The starting design was an antibody Fv set against the uncharacterized protein RP549 of Rickettsia prowazekii, with its heavy chain making most of the contact.

Target: MKEKNILFFFSFLINYLDNLSKNFCFRDYISFELNLLAETGYKLDLTKCCVSHVTTDLTYVSPKSARALSYKVGKPYRDKLLILPKFLLAKDSEITLEEKKQALTLTNYFFNRYLFHNNRQVKAREEFIEYITNI

Starting design: VH: QVQLQESGPGLVKPSQTLSLTCSFSGFSLDDDFMEVGWIRQPSGKGLEWLAHILGKDYNGYNPSLKSRLTISKDTSKNQVSLKITSVTAADTAVYFCARGDFLELYFDSWGQGTLVTVSS VL: DIQMTQSTSSLSASVGDRVTITCRASQSISNVLNWYQQKPGKAVKLLIYWASNLQSGVPSRFSGSGSGTDYTLTISSLQQEDFATYFCQQWNSPPLTFGQGTKLEIK

Predicted complex (target, then binder):
């Protein structure tokens, strides 16, 4: 499974670079990373708060269970939680620079925890991220 | 060593309020993502979740019983309390408190339970 | 509410047997499924969390599997101390709910 993920990731990088001059889409890239985590068994569940089960005002992500938390439940624990970037909950919203950083922080956490097994893999992703943020 | 112990009245008359206390040691509700929940088991029947309370000010209730339940805490005494109003014979059960991590979604340490009988 | 069904209420087995206990959810619970052991007069013990993760201090003869709506607890070689009642529990959707239990008895 994990070797298949690396090949899929490189295939995506090649295809994405071929299309950079026409239509770079940060939302599509984050969706790819989230789908990669899901296909390897580490799917994030961002549909409801894992404590209160509310579907509104989802603000944080648990680093333990990869599930969302509402603002009310999560705020007192925010120093130990990941931020849920708002654009993941709204399909057509404009993505701010802060939201891009939040999304990459979120996926970086779970990639390092569950997918990456060596520094070469980590550096490959870091180099790609730096490339796309400078274009 | 994590330990939890339930205490209650043993016998309660119908229509009265049942009060239960969970005393625990080996952790604090202020630690990390700690929670304490209440679960009950009528004789020969399955387990029923009642309520939980977090170290920060949040509590949740089983919707079918919510109007009769109040959970509260005294973090400095390592205690959590549950009140059930207007009890009937259907509230006769063994009552357990349990610790969990509300981000992990399980209860990893339980008390031994306390029997409460509702009888006139 | 998500109903958890353990179709077998009682199961007889001998020491050394491989035992399988099943649990079915009324809808998908996304592997948020835990297994507990209950013995009379003792505190309930967590065995398996999130369908397949063995709790610390639990013997490796216990294992969990399943996905979606169907889950299984397996004891690979039954020991004398394993005779108890076993409950599944979901926490994918509130209220959290338990199966009615499967009592494992000596044959």
């Amino acid at each position: 499974m994990k070797e298949k993920n690396i090949l899929f990731f490189f295939s995506f990088l090649i295809n994405y670079l071929d299309n950079l001059s026409k239509n770079f889409c940060f939302r599509d890239y984050i969706s790819f990373e989230l789908n990669l985590l899901a296909e390897t068994g580490y799917k994030l569940d961002l549909t409801k708060c894992c404590v209160s089960h509310v579907t509104t005002d989802l603000t944080y992500v648990s680093p333990k269970s990869a599930r969302a938390l509402s603002y009310k439940v999560g705020k007192p624990y925010r120093d130990k939680l990941l931020i849920l970037p708002k654009f993941l909950l709204a399909k057509d919203s404009e993505i701010t620079l802060e939201e891009k950083k939040q999304a990459l922080t979120l996926t970086n956490y779970f990639f390092n925890r569950y997918l990456f097994h060596n520094n070469r893999q980590v550096k490959a992703r870091e180099e790609f991220i730096e490339y796309i943020t400078n274009i | 060593q994590v330990q939890l112990q339930e205490s209650g009245p043993g016998l309660v008359k119908p229509s009265q309020t049942l009060s239960l206390t969970c005393s625990f040691s080996g952790f604090s509700l202020d630690d990390d993502f700690m929670e304490v929940g209440w679960i009950r088991q009528p004789s020969g029947k399955g387990l029923e979740w009642l309520a939980h309370i977090l170290g920060k000010d949040y509590n949740g209730y089983n919707p079918s019983l919510k109007s009769r339940l109040t959970i509260s805490k005294d973090t400095s005494k390592n205690q959590v309390s549950l009140k059930i109003t207007s009890v009937t014979a259907a509230d006769t059960a063994v009552y357990f408190c349990a610790r969990g991590d509300f981000l992990e979604l399980y209860f990893d340490s339980w008390g031994q339970g306390t029997l409460v009988t509702v009888s006139s | 509410d998500i109903q958890m069904t353990q179709s077998t209420s009682s199961l007889s087995a001998s020491v050394g047997d491989r035992v399988t206990i099943t649990c079915r959810a009324s809808q998908s619970i996304s592997n948020v499924l835990n297994w507990y052991q209950q013995k009379p007069g003792k505190a309930v013990k967590l065995l398996i969390y999130w369908a397949s993760n063995l709790q610390s201090g639990v013997p490796s003869r216990f294992s969990g599997s399943g996905s979606g709506t169907d889950y299984t607890l397996t004891i690979s070689s039954l020991q004398q101390e394993d005779f108890a009642t076993y409950f599944c529990q979901q926490w994918n959707s509130p209220p959290l709910t338990f199966g009615q239990g499967t009592k494992l008895e000596i044959k």

All structures and outcomes here were computed rather than measured, so every statement about binding is a prediction. Numbering is sequential along each chain; binder residues are marked heavy or light, and all others are the target's.

Heavy F33 lay against K64, Y77, K80 and L81, while heavy D32 and heavy D101 formed salt bridges with K80 and K64, respectively. Heavy F102 spanned V51 and Y77, with heavy L54, heavy K56 and heavy Y58 around the same patch, and heavy L103 rested on S62, K64 and L69. Light W50 met S65, and light P94 met H53.

The first candidate, heavy G55W with light S30E/W50Y, was strongly disfavored by the calculation. Heavy G55 had grazed Y77, light S30 had grazed R67, and light W50 had covered S65. No reliable pose emerged. Crowding at the former glycine was plausible, but no edit could be singled out.

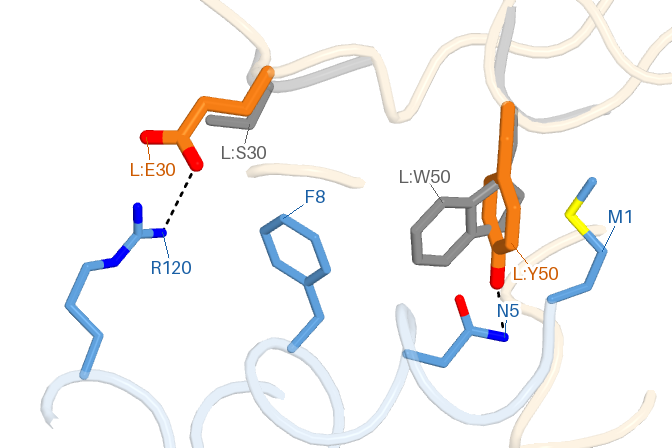
Light W50Y and light S30E near target M1, N5, F8 and R120, with the old binder laid onto the new pose, old side chains gray, new ones orange and target residues blue. Dashes in these pictures mark polar contacts in a single prediction; a bond that most other predictions lack is treated as absent in the text.

Light V32T made no appreciable difference in silico. Valine and the similarly sized threonine both only brushed R67, and the starting design was retained.

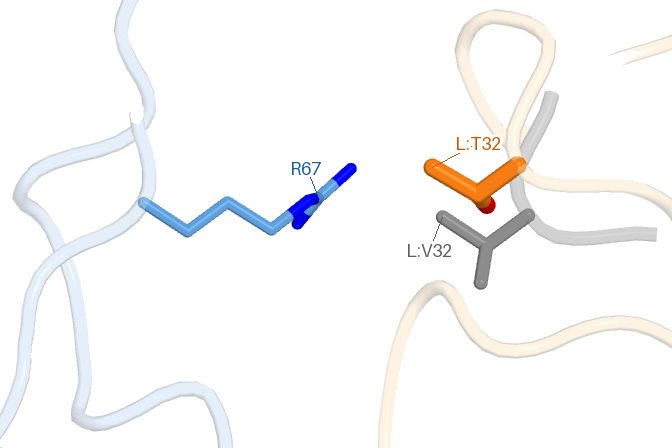
Light V32T beside target R67.

Heavy F102I was predicted to destabilize the complex severely. The phenylalanine had joined V51 and Y77, and without it the binder could not be placed with confidence. A shorter, branched side chain probably could not replace the ring's broad face.

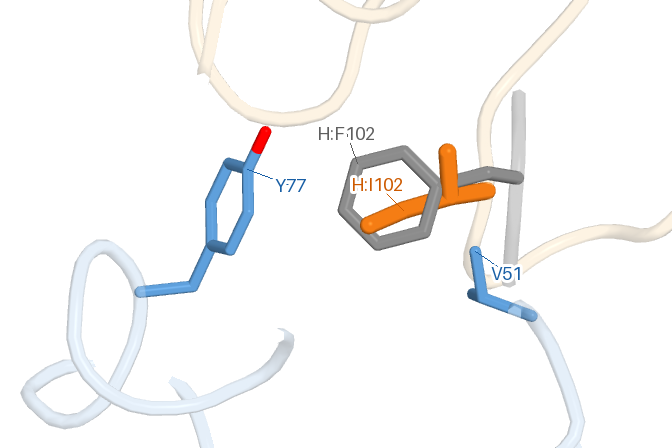
Heavy F102I with target V51 and Y77.

Light P94S outperformed the starting design in silico and became the best design so far. Serine still leaned on H53, and heavy D101 gained packing against K64. Releasing proline's backbone constraint may have let the loop settle more comfortably.

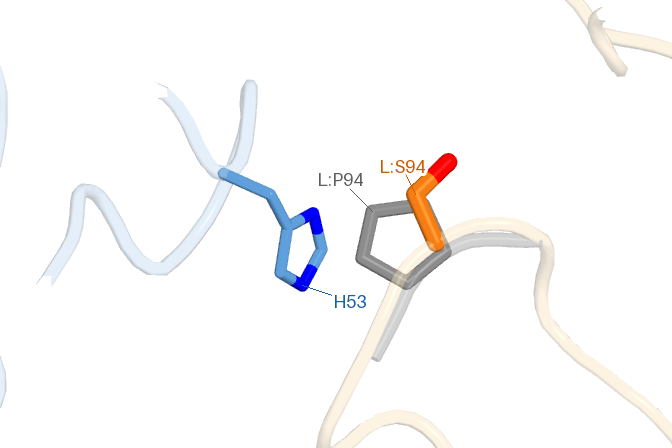
Light P94S beside target H53.

On that background, heavy Y58L with light S93N was heavily disfavored. Leucine kept the tyrosine's contact with V73 but lost V51 and S52, and heavy K56 lost its backbone hydrogen bond to Y77. Light 93 remained marginal, making the missing ring the likelier cause.

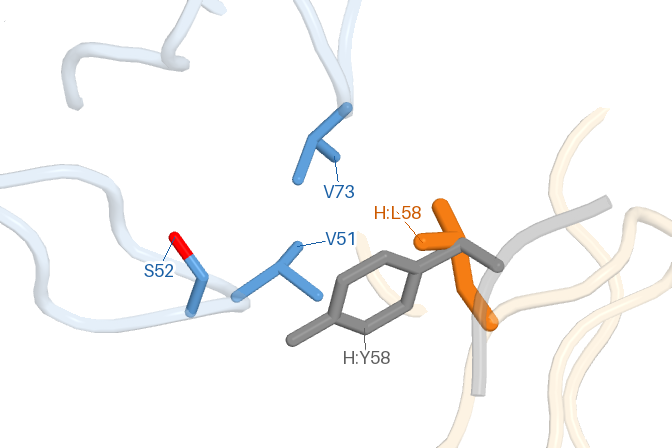
Heavy Y58L with target V51, S52 and V73.

Heavy D32Q with light W50E/S94H underperformed in silico. The histidine hydrogen-bonded to H53, but neutral glutamine could not keep the K80 salt bridge, light 50 left S65, and heavy F33 withdrew from K64 and L81. The losses apparently outweighed the new bonds.

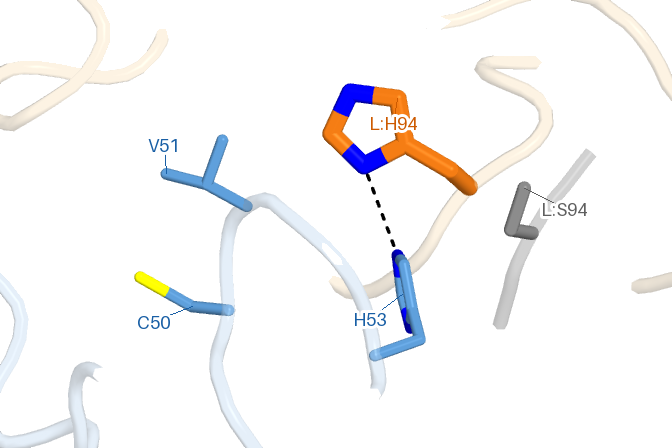
Light S94H with target C50, V51 and H53.

The calculation favored heavy N59K with light I29V, and both edits were carried forward. Neither position touched the target consistently before or after, so the contacts did not explain the gain.

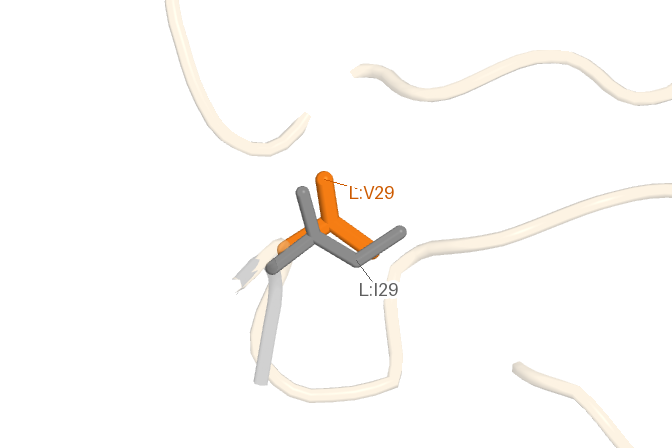
Light I29V, with no target residue close enough to draw.

Light N92D left predicted stability about the same and was not adopted. Aspartate replaced a hydrogen bond to R67 with salt bridges to K48 and R67, but it also lay near D45, whose like charge may have cancelled the benefit.

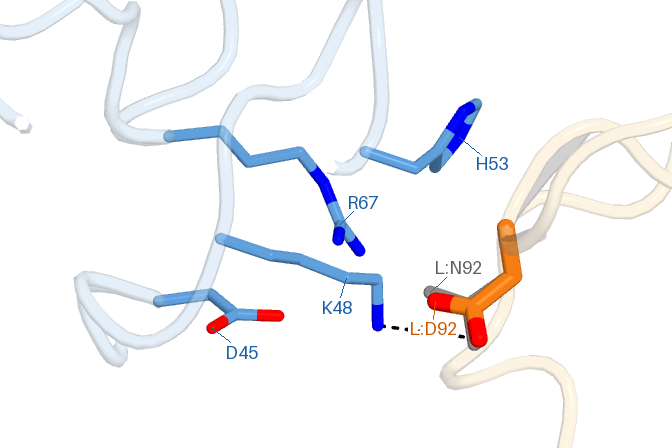
Light N92D among target D45, K48, H53 and R67.

Light N31D was likewise neutral in the calculation and was set aside. Neither the amide nor the acid made lasting contact with the target.

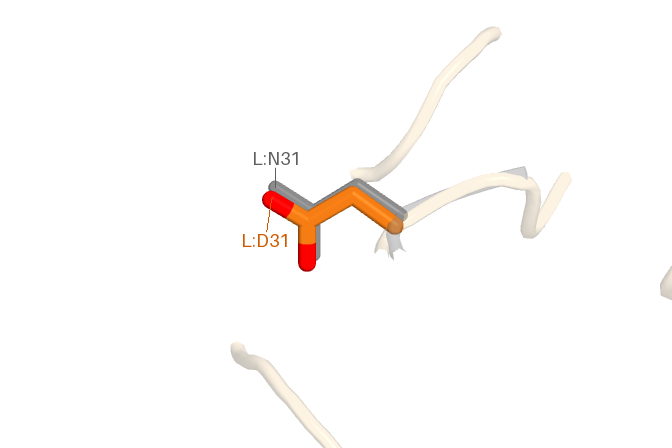
Light N31D, with no target residue within drawing range.

Heavy D57G/L105P with light N92D was predicted to stabilize the complex and became the best design so far. Light D92 paired with K48, this time without a close approach to D45. Heavy 105 left C50, heavy L103 gained a backbone hydrogen bond to R67, and heavy 57 stayed out of steady contact. Since light N92D alone had been neutral, the heavy edits probably contributed, perhaps by reshaping their loops.

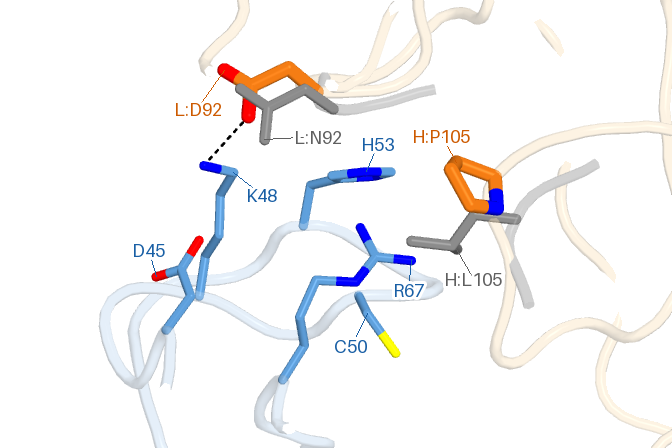
Light N92D and heavy L105P with target D45, K48, C50, H53 and R67.

Heavy F102K underperformed that design by a wide margin in silico, yielding no dependable pose. A flexible cation was presumably a poor substitute for the ring on V51 and Y77, particularly on a lysine-rich surface.

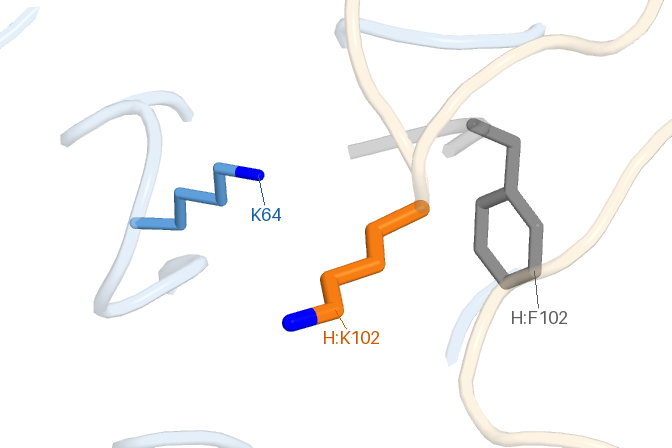
Heavy F102K near target K64, with the old binder laid onto the new pose.

Heavy D32W/D101E/F102L was also strongly disfavored. It altered the partners of K80 and K64 along with the ring on V51 and Y77, and no trustworthy pose remained. The earlier edits at heavy 102 suggested that losing the ring might have sufficed.

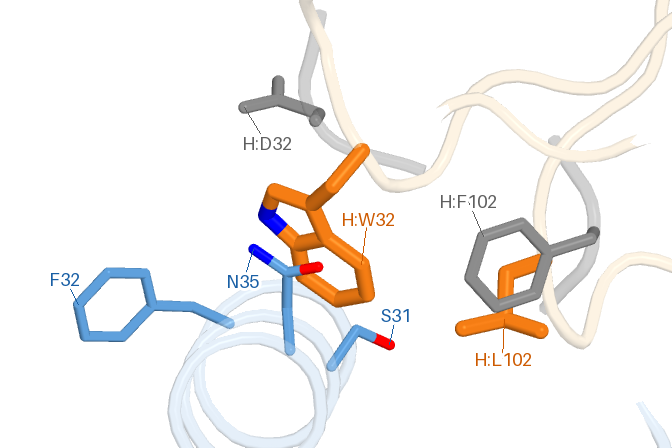
Heavy D32W/F102L near target S31, F32 and N35, with the old binder overlaid on the new pose.

Heavy L54I with light W91Q was predicted to destabilize the complex. Heavy 54 shifted from V51 to Y77, while light 91 kept its backbone hydrogen bond to H53 but no longer lay against it. Either change in packing could have been responsible.

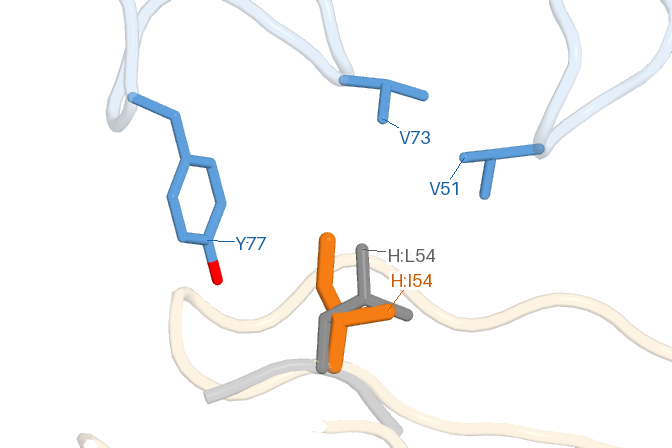
Heavy L54I with target V51, V73 and Y77.

The calculation sharply disfavored heavy K56Y/L103F. The lysine had run along P76 and Y77, and the leucine had nestled among S62, K64 and L69, both secured by backbone hydrogen bonds. Bulkier rings may not have fitted, though the new pose was too uncertain to tell.

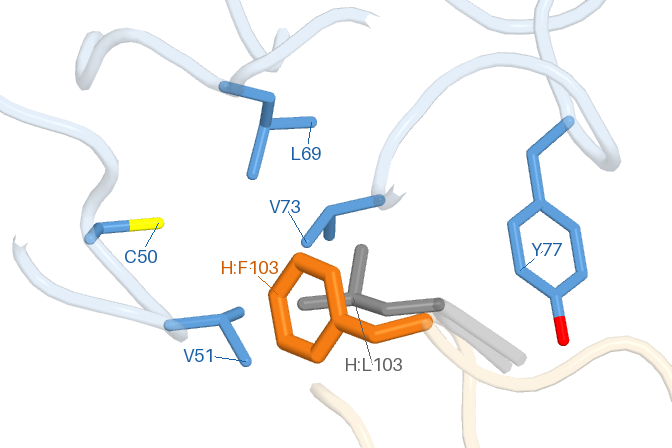
Heavy L103F with target C50, V51, L69, V73 and Y77, the old binder laid onto the new pose.

Heavy P105N with light N31D roughly matched the best design so far in silico and was not kept. Heavy N105 hydrogen-bonded to R67 and the backbone of C50, but heavy D32 lost its salt bridge to K80, possibly offsetting the gain. Light 31 still had no steady partner.

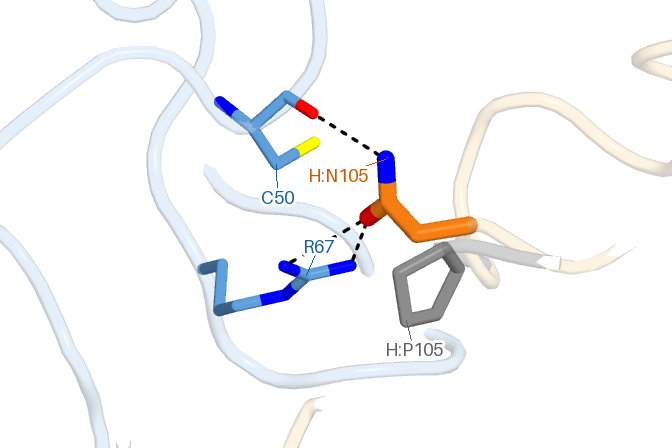
Heavy P105N with target C50 and R67.

For light W91F/D92Y, a large destabilization was predicted. The candidate shrank the ring against H53 and removed the charge paired with K48. No credible pose resulted, and the two effects could not be separated.

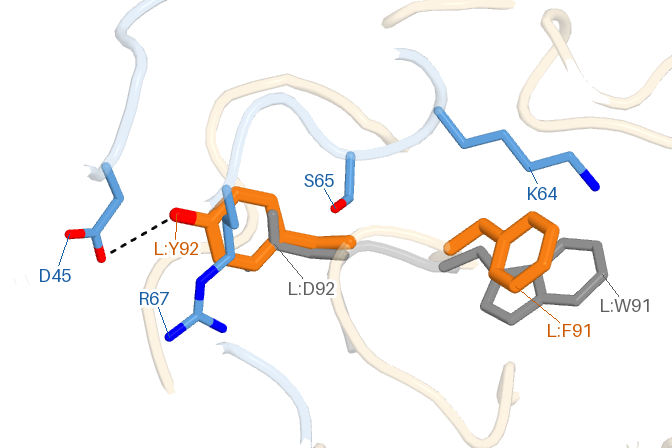
Light W91F/D92Y near target D45, K64, S65 and R67, with the old binder overlaid on the new pose.

Heavy P105N with light L96I was neither favored nor disfavored, and was not adopted. The asparagine again bonded to C50 and R67, while heavy L103 lost its backbone hydrogen bond to R67, suggesting an even exchange. Light 96 made no consistent contact in either form.

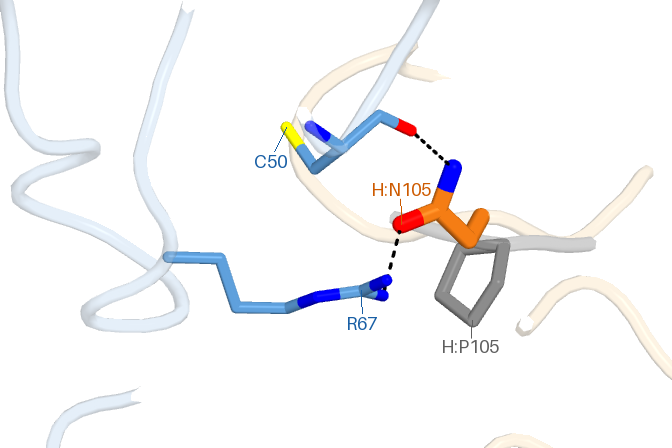
Heavy P105N beside target C50 and R67.

Heavy E35M with light D92N/S94P underperformed badly in silico. The light-chain reversions gave up the salt bridge to K48 and the serine's hydrogen bond to H53, although light N92 made backbone hydrogen bonds to both. Heavy 35 had no steady target contact, so any effect there was probably indirect.

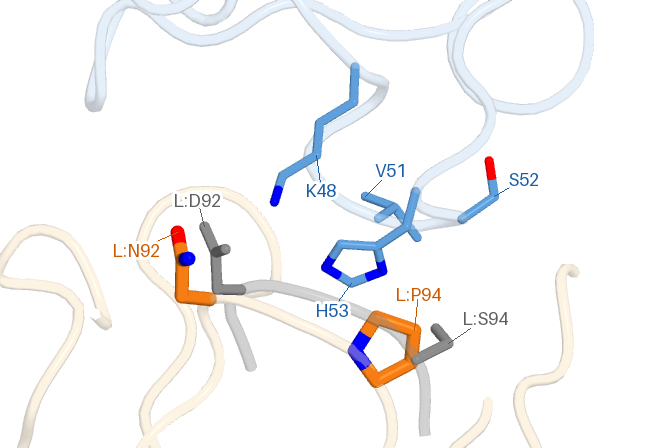
Light D92N/S94P with target K48, V51, S52 and H53.

Light S93N left the prediction essentially unchanged and was not retained. Both side chains merely skimmed H53, which supported the inference that heavy Y58L had caused the loss when the two edits were paired.

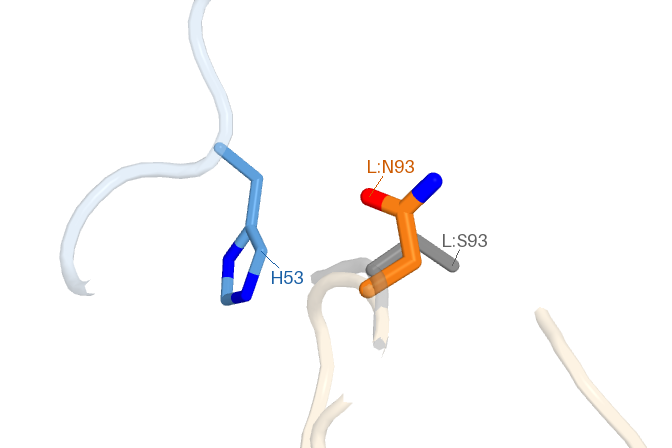
Light S93N beside target H53.

The best design overall carried heavy D57G/N59K/L105P and light I29V/N92D/P94S. It far outperformed the start in silico, and its interface was modeled with confidence.

Final design: VH: QVQLQESGPGLVKPSQTLSLTCSFSGFSLDDDFMEVGWIRQPSGKGLEWLAHILGKGYKGYNPSLKSRLTISKDTSKNQVSLKITSVTAADTAVYFCARGDFLEPYFDSWGQGTLVTVSS VL: DIQMTQSTSSLSASVGDRVTITCRASQSVSNVLNWYQQKPGKAVKLLIYWASNLQSGVPSRFSGSGSGTDYTLTISSLQQEDFATYFCQQWDSSPLTFGQGTKLEIK

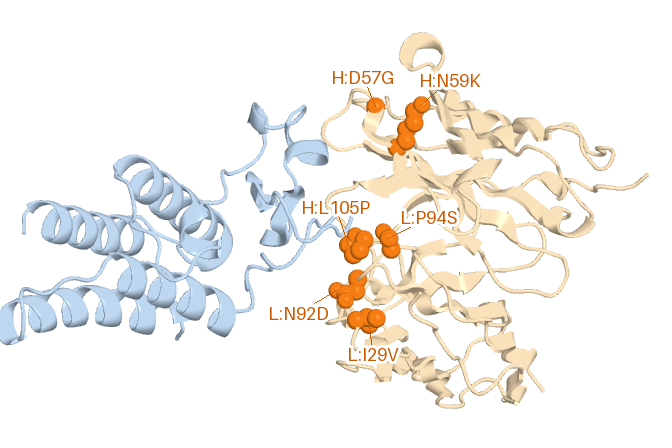
The whole final complex, with the target pale blue, the binder pale orange and side chains that differ from the start as orange spheres.

Against this target, the predictions favor aromatic and nonpolar side chains over V51 and Y77. The clearest requirement is phenylalanine at heavy 102, supported by heavy F33, heavy Y58 and heavy L54, with heavy L103 against S62, K64 and L69. Around them, acids meet the target's lysines: heavy D32 with K80, heavy D101 with K64, and light D92 with K48, the last favored only alongside heavy D57G/L105P. H53 appears best served by tryptophan at light 91 and by serine rather than proline at light 94.

The predictions argue against replacing heavy F102 and, less certainly because those edits came in groups, against trimming the other interface rings, neutralizing the acids or adding bulk at heavy 55, 56 and 103. New polar bonds brought no predicted gain when they came with a nearby like charge or the loss of existing bonds, whereas some edits away from the interface were favored without making any steady contact.